Designing an antibody Fv against a Faecalibacterium Tat signal sequence protein

A phenylalanine lies on a strand at this binding site, with hydrophobic neighbors and a glutamate close by. It belongs to our target, a Faecalibacterium protein annotated as a Tat (twin-arginine translocation) pathway signal sequence. All structures and binding effects here are model predictions, and experiments might show otherwise.

Target: MKNITRRGFLQLMAATALVCATAPLTGCGKKNKKKLIIGTWYRQGSDDLAFTIYDDGTCMIDNDYGKGTWSIANEDQFTLTGFYGNSEIFTIIAIDKKSVTFGPPNADKNTDQTIVFWHTAEDAKNNAG

Starting Fv: VH: EVQLVQSGAEVKKPGSSVKVSCKASGYPFRRDNISWVRQAPGQGLEWMGEIITAFEFAYYAQKFQGRVTITADESTSTAYMELSSLRSEDTAVYYCARLRDDEDLPPYWGQGTLVTVSS VL: NFMLTQPHSVSESPGKTVTISCTRSSGSIGDEDVQWYQQRPGSAPTTVIYRNDKRPSGVPDRFSGSIDSSSNSASLTISGLKTEDEADYYCQSYDYINGYYVFGGGTKLTVL

Here is the predicted structure of the unmutated complex.
Amino acid sequence: MKNITRRGFLQLMAATALVCATAPLTGCGKKNKKKLIIGTWYRQGSDDLAFTIYDDGTCMIDNDYGKGTWSIANEDQFTLTGFYGNSEIFTIIAIDKKSVTFGPPNADKNTDQTIVFWHTAEDAKNNAG
Amino acid sequence: EVQLVQSGAEVKKPGSSVKVSCKASGYPFRRDNISWVRQAPGQGLEWMGEIITAFEFAYYAQKFQGRVTITADESTSTAYMELSSLRSEDTAVYYCARLRDDEDLPPYWGQGTLVTVSS
Amino acid sequence: NFMLTQPHSVSESPGKTVTISCTRSSGSIGDEDVQWYQQRPGSAPTTVIYRNDKRPSGVPDRFSGSIDSSSNSASLTISGLKTEDEADYYCQSYDYINGYYVFGGGTKLTVL
Repeated sequence: MKNITRRGFLQLMAATALVCATAPLTGCGKKNKKKLIIGTWYRQGSDDLAFTIYDDGTCMIDNDYGKGTWSIANEDQFTLTGFYGNSEIFTIIAIDKKSVTFGPPNADKNTDQTIVFWHTAEDAKNNAG
Repeated sequence: EVQLVQSGAEVKKPGSSVKVSCKASGYPFRRDNISWVRQAPGQGLEWMGEIITAFEFAYYAQKFQGRVTITADESTSTAYMELSSLRSEDTAVYYCARLRDDEDLPPYWGQGTLVTVSS
Repeated sequence: NFMLTQPHSVSESPGKTVTISCTRSSGSIGDEDVQWYQQRPGSAPTTVIYRNDKRPSGVPDRFSGSIDSSSNSASLTISGLKTEDEADYYCQSYDYINGYYVFGGGTKLTVL
């Protein structure tokens, strides 16, 4: 068996997650966060689309730049691919119907290292401060 | 040709701050991350933090949390690292680097910026 | 966080082969790709191996990388040593759980 790196492992996990998606995407547990993360996202203070999360487990970075996948593990560890084949892991600090706040991987919920995204460009601009 | 070109050497007093720039070219700025790594004289490489340029969101090593700020300006394709409350042990060469690779682009480094902290 | 441990120094004669080890303290060496950097005195690091065993364009094929799960380590092997190979060598991996890049302590290669 050849060695599998995190990059190769994440690609394999994404394919496996898509094949088995009915339980994780429609099941219990953290279904609320999985429903809330779906859609378009604009960085706070910007009217440029940052990424889009689709309910089939795929994502897009910017408009059309990097197609990838997404998953949520351990209740709050959000993985997003599409950065030229690279992946990023964020902690979901908070999420509701309008916004999501991310921190670094495995961040303490009290971290001050955060970034906020909004579902609409209007809300992203209105909350620039 | 992909390049990371850094600002010039600086001499600073203890208690002050330094801001080093890192201009990227030859590669789309929003498509990768820029790390900052320092090297004290005669010592090894020490990772300080990284910015996801597409999101303008930075991660920091715990040692530097609260003293380092990493930012990016897409309009100039430039990343910045600011280190505050400088001490003599912050004397080092500071590198920016793309430590993430892709299939055709291995990690690569800027030329380094010497920051000397002395009274 | 895990550590990457390298020997402090190694030496060998021109024309011979040297192997520099990089041992991961916890978790598996195979969890993330290992990179190797060469740093000559007064210069920035340059990549000689990435993704465990790939050579960037321009790096001679006498440089090779490997990983070994049984010893939980990566290795940089330089065959046909030349005096210009005298440099510091660093391994590097990534802690995806905590979002940190991890460097080995570095190995000074002396070519006699």

Binder residues carry a VH or VL label and are numbered sequentially along each chain, not by an antibody scheme. Unlabelled residues are the target's. Each variant is built on the working design, the best so far.

Q: VH Phe55 in CDR-H2 nestles among Phe51, Leu80, Phe83, Phe90 and Phe117. VH Arg100 in CDR-H3 touches Asn86, hydrogen-bonds to the Ser87 backbone and salt-bridges Glu88. Is VH Phe55Asp + VH Arg100Leu at least as good as the starting design?

A: No, its predicted binding falls far short. No reliable pose emerges, so the new contacts are unknown. Putting a charge in a hydrophobic patch and removing a salt bridge could both contribute.

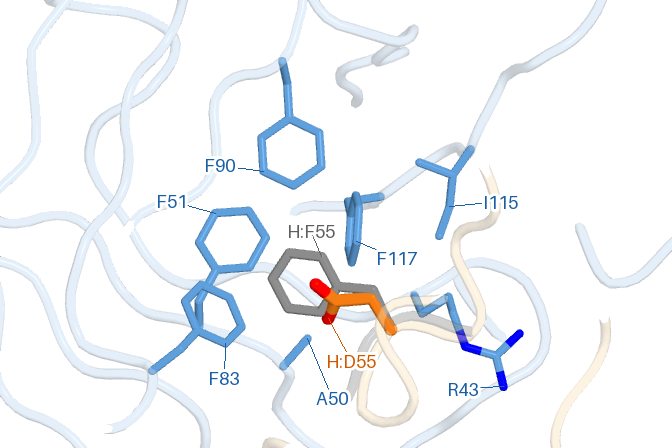
VH Phe55Asp laid onto the earlier pose, with the old side chain gray, the new one orange and target residues, including Phe51, Phe83 and Phe90, blue. These views use one predicted model apiece and draw its polar contacts as dashes; the description keeps to bonds found in a majority of the models.

Q: VL Ile97 in CDR-L3 hydrogen-bonds to Asn106 through its backbone. Is VL Ile97Leu a poorer binder than the working design?

A: No, it is predicted to be about equivalent, and it is not kept. The leucine only grazes Pro105 and Asn106, and some contacts with Arg6 and Arg7 disappear, apparently at little cost.

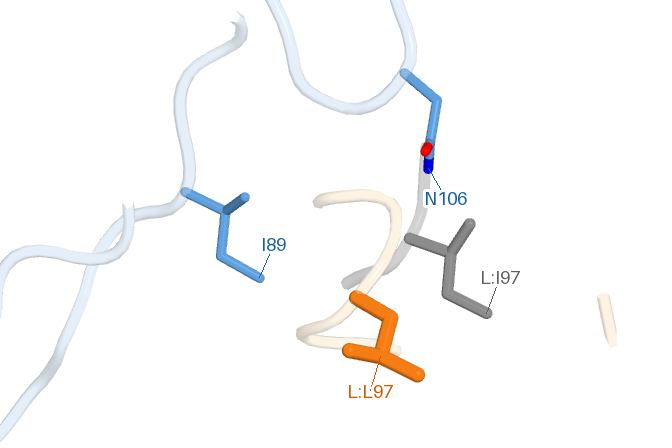
VL Ile97Leu beside target Ile89 and Asn106.

Q: VL Gly30 in CDR-L1 just brushes Ile4, Thr5 and Arg6. Does VL Gly30Tyr + VL Ile97Leu, which repeats the change beside Asn106, hurt binding?

A: No, modelled binding is essentially unchanged, and the starting design stays. The tyrosine hardly reaches Asn3 and Ile4, and the leucine again skims Pro105 and Asn106, so neither seems to add useful packing.

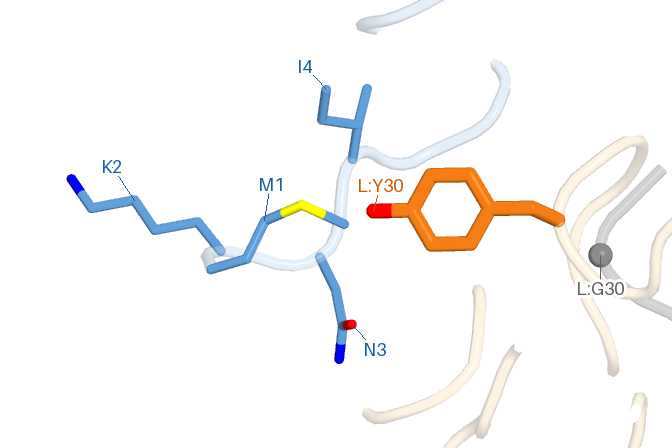
VL Gly30Tyr with target Met1, Lys2, Asn3 and Ile4.

Q: VH Arg100 pairs with Glu88 but sits near the like-charged Arg6, while VL Asp33 in CDR-L1 hydrogen-bonds to Thr5. Does VH Arg100Leu + VL Asp33Glu weaken or strengthen binding?

A: It weakens predicted binding. The leucine still touches Asn86 and the glutamate Thr5, but the bonds to Ser87, Glu88 and Thr5 are gone. Those losses probably outweigh any relief from repulsion.

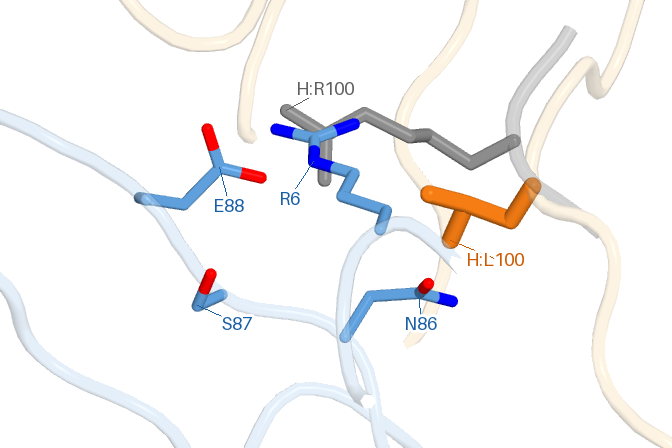
VH Arg100Leu with target Arg6, Asn86, Ser87 and Glu88.

Q: VH Asp32 in CDR-H1 has no lasting contact with the target. Does VH Asp32His at least match the working design?

A: Yes, it is predicted to surpass it, and becomes the working design. The histidine makes no lasting contact either, so the contacts do not explain the gain.

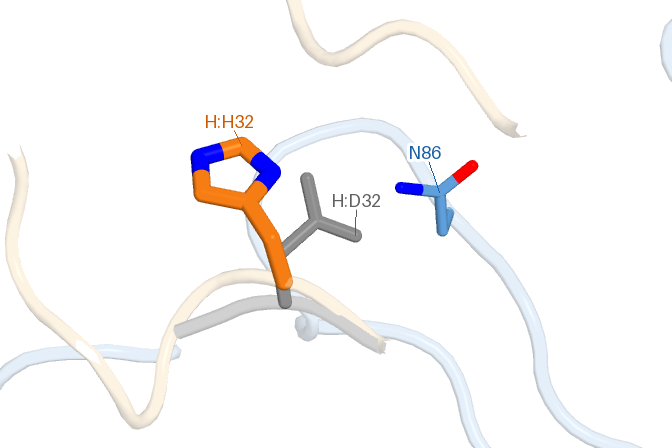
VH Asp32His with target Asn86.

Q: VH Ala54 touches Phe83, and VH Phe57 lies across Phe90, Gly103, Pro104, Gln113, Thr114 and Ile115. VH Asp101 bonds to Arg7 and Asn86, while VL Gly99 grazes Pro105. Is VH Ala54Phe + VH Phe57Ile + VH Asp101Thr + VL Gly99Tyr a poorer binder?

A: Yes, it is predicted to be far poorer. VH Phe54 adds Ala50 and Ile61, and VL Tyr99 meets Ile89 and Pro105. However, the pose shifts, VH Ile57 loses Gln113 and Thr114, and VH Thr101 keeps neither bond. The new packing seems not to repay these losses, though no single mutation can be blamed.

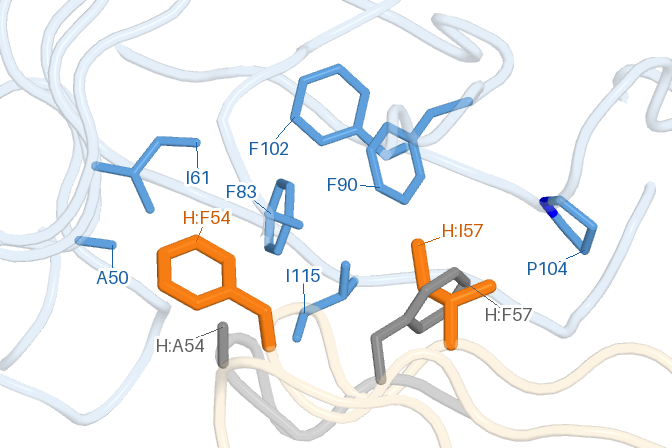
VH Phe57Ile and VH Ala54Phe with target Ala50, Ile61, Phe83, Phe90 and Ile115.

Q: VH Asp102 in CDR-H3 scarcely reaches Tyr84, and VL Glu32 in CDR-L1 salt-bridges Arg6. Does VH Asp102Thr + VL Glu32Gln hurt binding?

A: No, it helps in the model, and both mutations are carried forward. In a shifted pose, VH Thr102 rests against Tyr84 and VH Arg31 gains a hydrogen bond to it. VL Gln32 has no stable contact, and salt bridges to Arg6 and Arg7 vanish. Engaging Tyr84 may be worth more than those charge pairs.

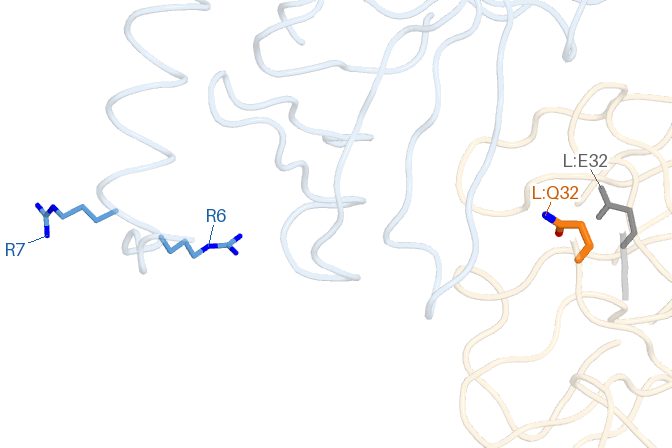
VL Glu32Gln with target Arg6 and Arg7.

Q: VH Arg100 still holds Asn86, Ser87 and Glu88. Does VH Arg100Asn alone weaken or strengthen binding?

A: Computed binding weakens. Asparagine keeps only the Asn86 contact, and VH Thr102 slips off Tyr84. Like leucine, it probably lacks the reach and charge to engage Ser87 and Glu88.

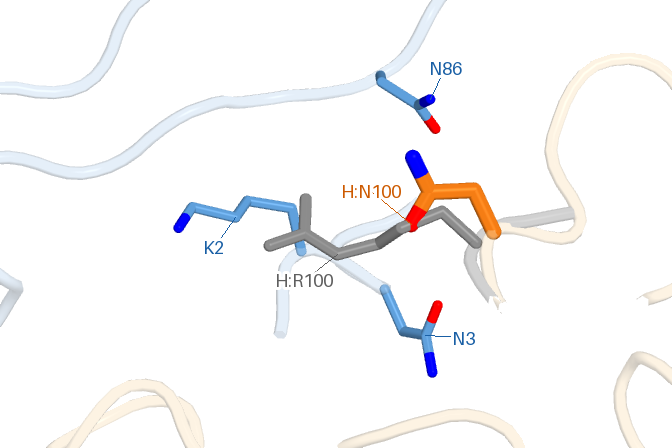
VH Arg100Asn with target Lys2, Asn3 and Asn86, the old binder laid onto the new pose.

Q: VH Arg31 touches and hydrogen-bonds to Tyr65 and Tyr84, and the VH Asp101 backbone bonds to Asn86. VL Gln32 has no regular partner, and VL Tyr96 in CDR-L3 leans on Ile89. Does VH Arg31His + VH Asp101Ala + VL Gln32Glu + VL Tyr96Leu clear the bar set by the working design?

A: Yes, it surpasses it in predicted binding and takes its place. VH His31 keeps both tyrosines and the Tyr84 hydrogen bond, and VL Leu96 fits against Ser87 as well as Ile89. VH Ala101 only brushes Asn86, and the restored VL Glu32 regains no salt bridge. A better fit along the strand may help, but the mutations' effects cannot be separated.

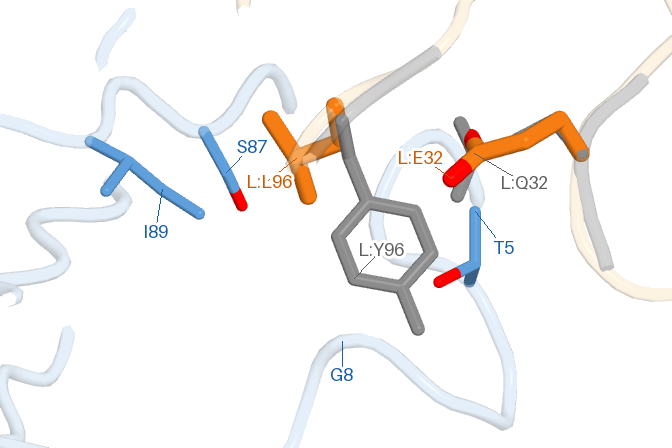
VL Tyr96Leu and VL Gln32Glu with target Thr5, Gly8, Ser87 and Ile89.

Q: VH Arg30 in CDR-H1 salt-bridges Asp62, and VH Phe57 covers its patch beside Phe90. Is VH Arg30Ile + VH Phe57Leu a poorer binder?

A: Yes, far poorer by prediction. The pose moves, the salt bridge goes, and the leucine retains only Phe90 and Thr114. Either the lost charge pair or the reduced coverage could be responsible.

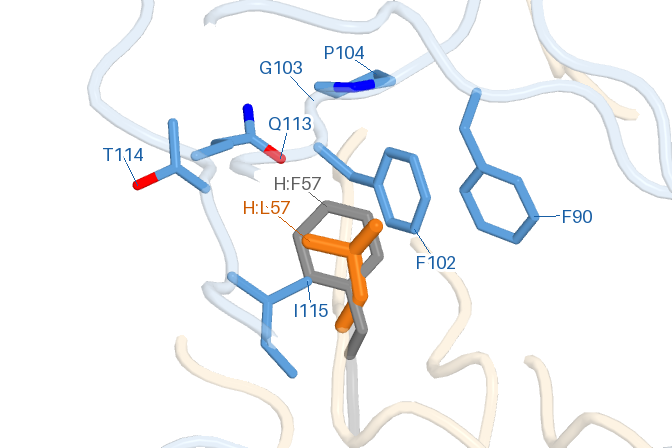
VH Phe57Leu with target Phe90, Pro104, Thr114 and Ile115.

Q: VH Asn33 in CDR-H1 hydrogen-bonds to Glu88, VH Phe55 and VH Phe57 share Phe90, and VL Arg51 in CDR-L2 grazes Asn3. Does VH Asn33Asp + VH Phe55Trp + VH Phe57Trp + VL Arg51Leu hurt binding?

A: Yes, it is expected to hurt. The tryptophans preserve much of the packing in a shifted pose, and VL Leu51 finds no partner. VH Asp33 puts a negative charge beside Glu88, a plausible penalty, though the bulkier rings may also contribute.

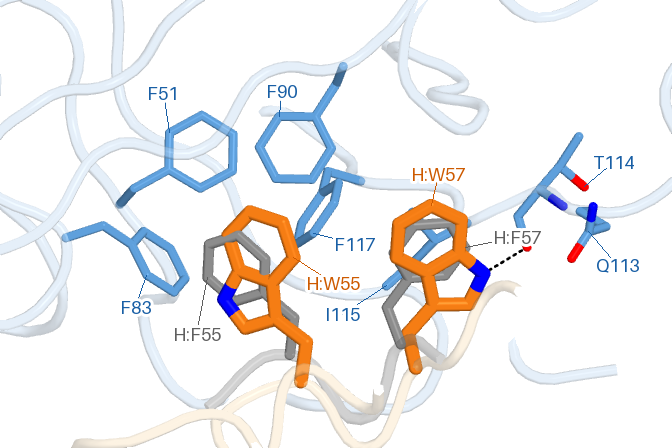
VH Phe55Trp and VH Phe57Trp with target Phe51, Phe83, Phe90, Thr114 and Phe117.

Q: VH His31 lies against Tyr65 and Tyr84, hydrogen-bonding to the latter. Does VH His31Leu weaken or strengthen binding?

A: It weakens modelled binding. Leucine touches both tyrosines, but the hydrogen bond is lost and the pose shifts, suggesting that packing alone is not enough here.

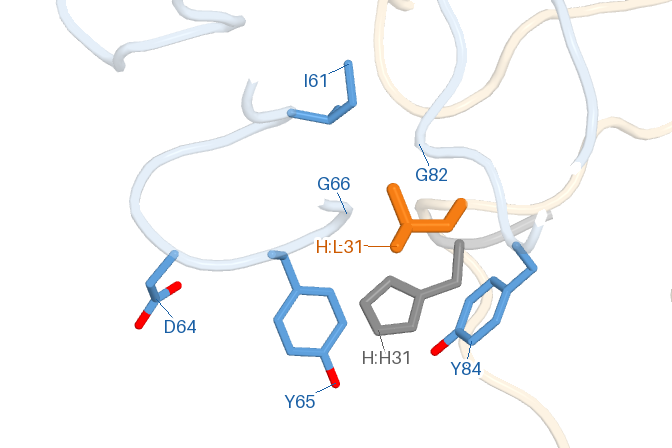
VH His31Leu with target Tyr65 and Tyr84.

Q: VH Phe57 spans the surface around Phe90, Pro104 and Thr114, and VL Asn98 in CDR-L3 hydrogen-bonds to Asn106. Is VH Phe57Ile + VL Asn98Glu at least as good as the working design?

A: No, it is predicted to fall far short. The pose changes, the isoleucine holds only Phe90 and Ile115, and the glutamate loses Asn106. A branched side chain seems a poor substitute for the flat ring, although the missing hydrogen bond may matter too.

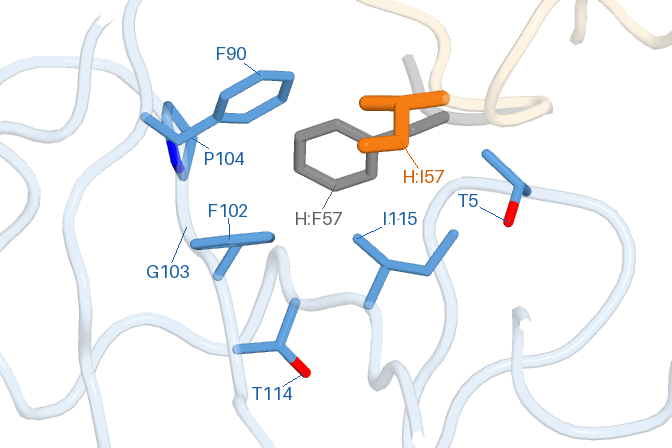
VH Phe57Ile with target Phe90, Gly103, Pro104 and Ile115.

Q: VH Phe57 and VH Arg100 hold the Phe90 and Glu88 regions, VH Thr102 now only skims Tyr84 and Asn86, and VL Gly30 has no stable contact. Is VH Phe57Met + VH Arg100Gly + VH Thr102Arg + VL Gly30Asn a poorer binder?

A: Yes, its computed binding is far poorer. Methionine misses Gln113 and Thr114, glycine gives up the Ser87 and Glu88 bonds, and neither VH Arg102 nor VL Asn30 makes firm contact. Loosening both regions together probably accounts for the drop and the altered pose.

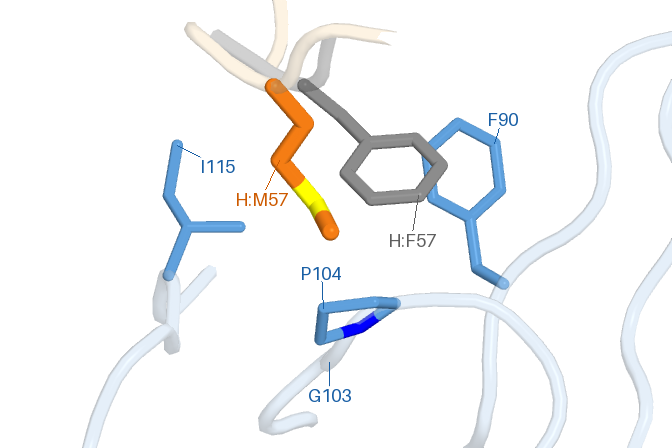
VH Phe57Met with target Phe90, Gly103, Pro104 and Ile115, the old binder laid onto the new pose.

Q: VH Ala101 brushes Asn86, and VL Asn98 bonds to Asn106. Does VH Ala101Leu + VL Asn98Asp hurt binding?

A: Yes, it hurts predicted binding. The pose shifts, yet both contacts survive and hydrogen bonds appear elsewhere, so the contacts offer no clear reason.

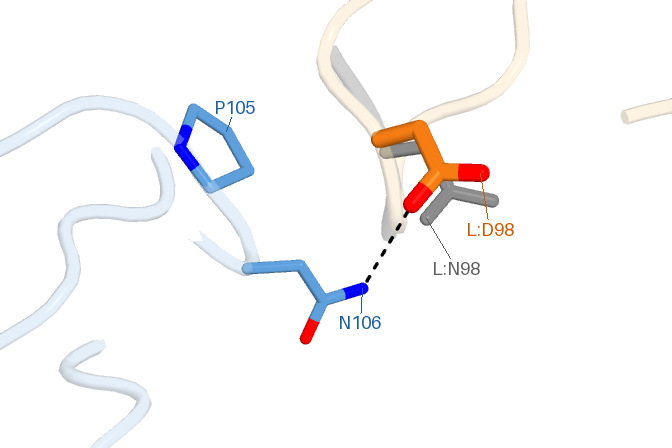
VL Asn98Asp with target Pro105 and Asn106.

The best design overall carries VH Arg31His + VH Asp32His + VH Asp101Ala + VH Asp102Thr + VL Tyr96Leu, with VL Glu32 back as it began. It is predicted to bind far better than the start, with a confidently modelled interface.

Final Fv: VH: EVQLVQSGAEVKKPGSSVKVSCKASGYPFRHHNISWVRQAPGQGLEWMGEIITAFEFAYYAQKFQGRVTITADESTSTAYMELSSLRSEDTAVYYCARLRATEDLPPYWGQGTLVTVSS VL: NFMLTQPHSVSESPGKTVTISCTRSSGSIGDEDVQWYQQRPGSAPTTVIYRNDKRPSGVPDRFSGSIDSSSNSASLTISGLKTEDEADYYCQSYDLINGYYVFGGGTKLTVL

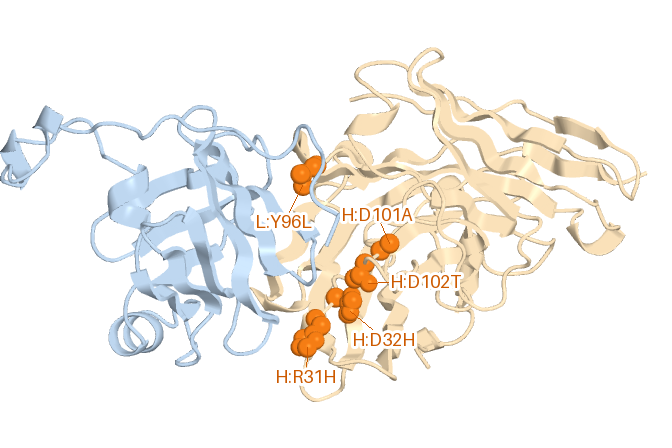
The final complex, with the target pale blue, the binder pale orange and side chains that differ from the start as orange spheres.

For this target, the predictions favor phenylalanines at VH 55 and VH 57 over the hydrophobic surface around Phe90. Every variant replacing either fares worse, though always alongside other mutations. They also favor the long, positive VH Arg100 reaching Ser87 and Glu88, and a side chain at VH 31, such as histidine, that both packs against and hydrogen-bonds to Tyr84. Single mutations support both preferences, as well as histidine over aspartate at VH 32.

More tentatively, the predictions favor small neutral residues at VH 101 and VH 102, leucine at VL 96, and keeping VH Arg30, VH Asn33 and VL Asn98 as polar partners. Salt bridges to Arg6 and Arg7 appear dispensable. The changes to avoid are added negative charge near Glu88 or in the hydrophobic patch, non-aromatic residues at VH 57, and shorter, neutral ones at VH 100.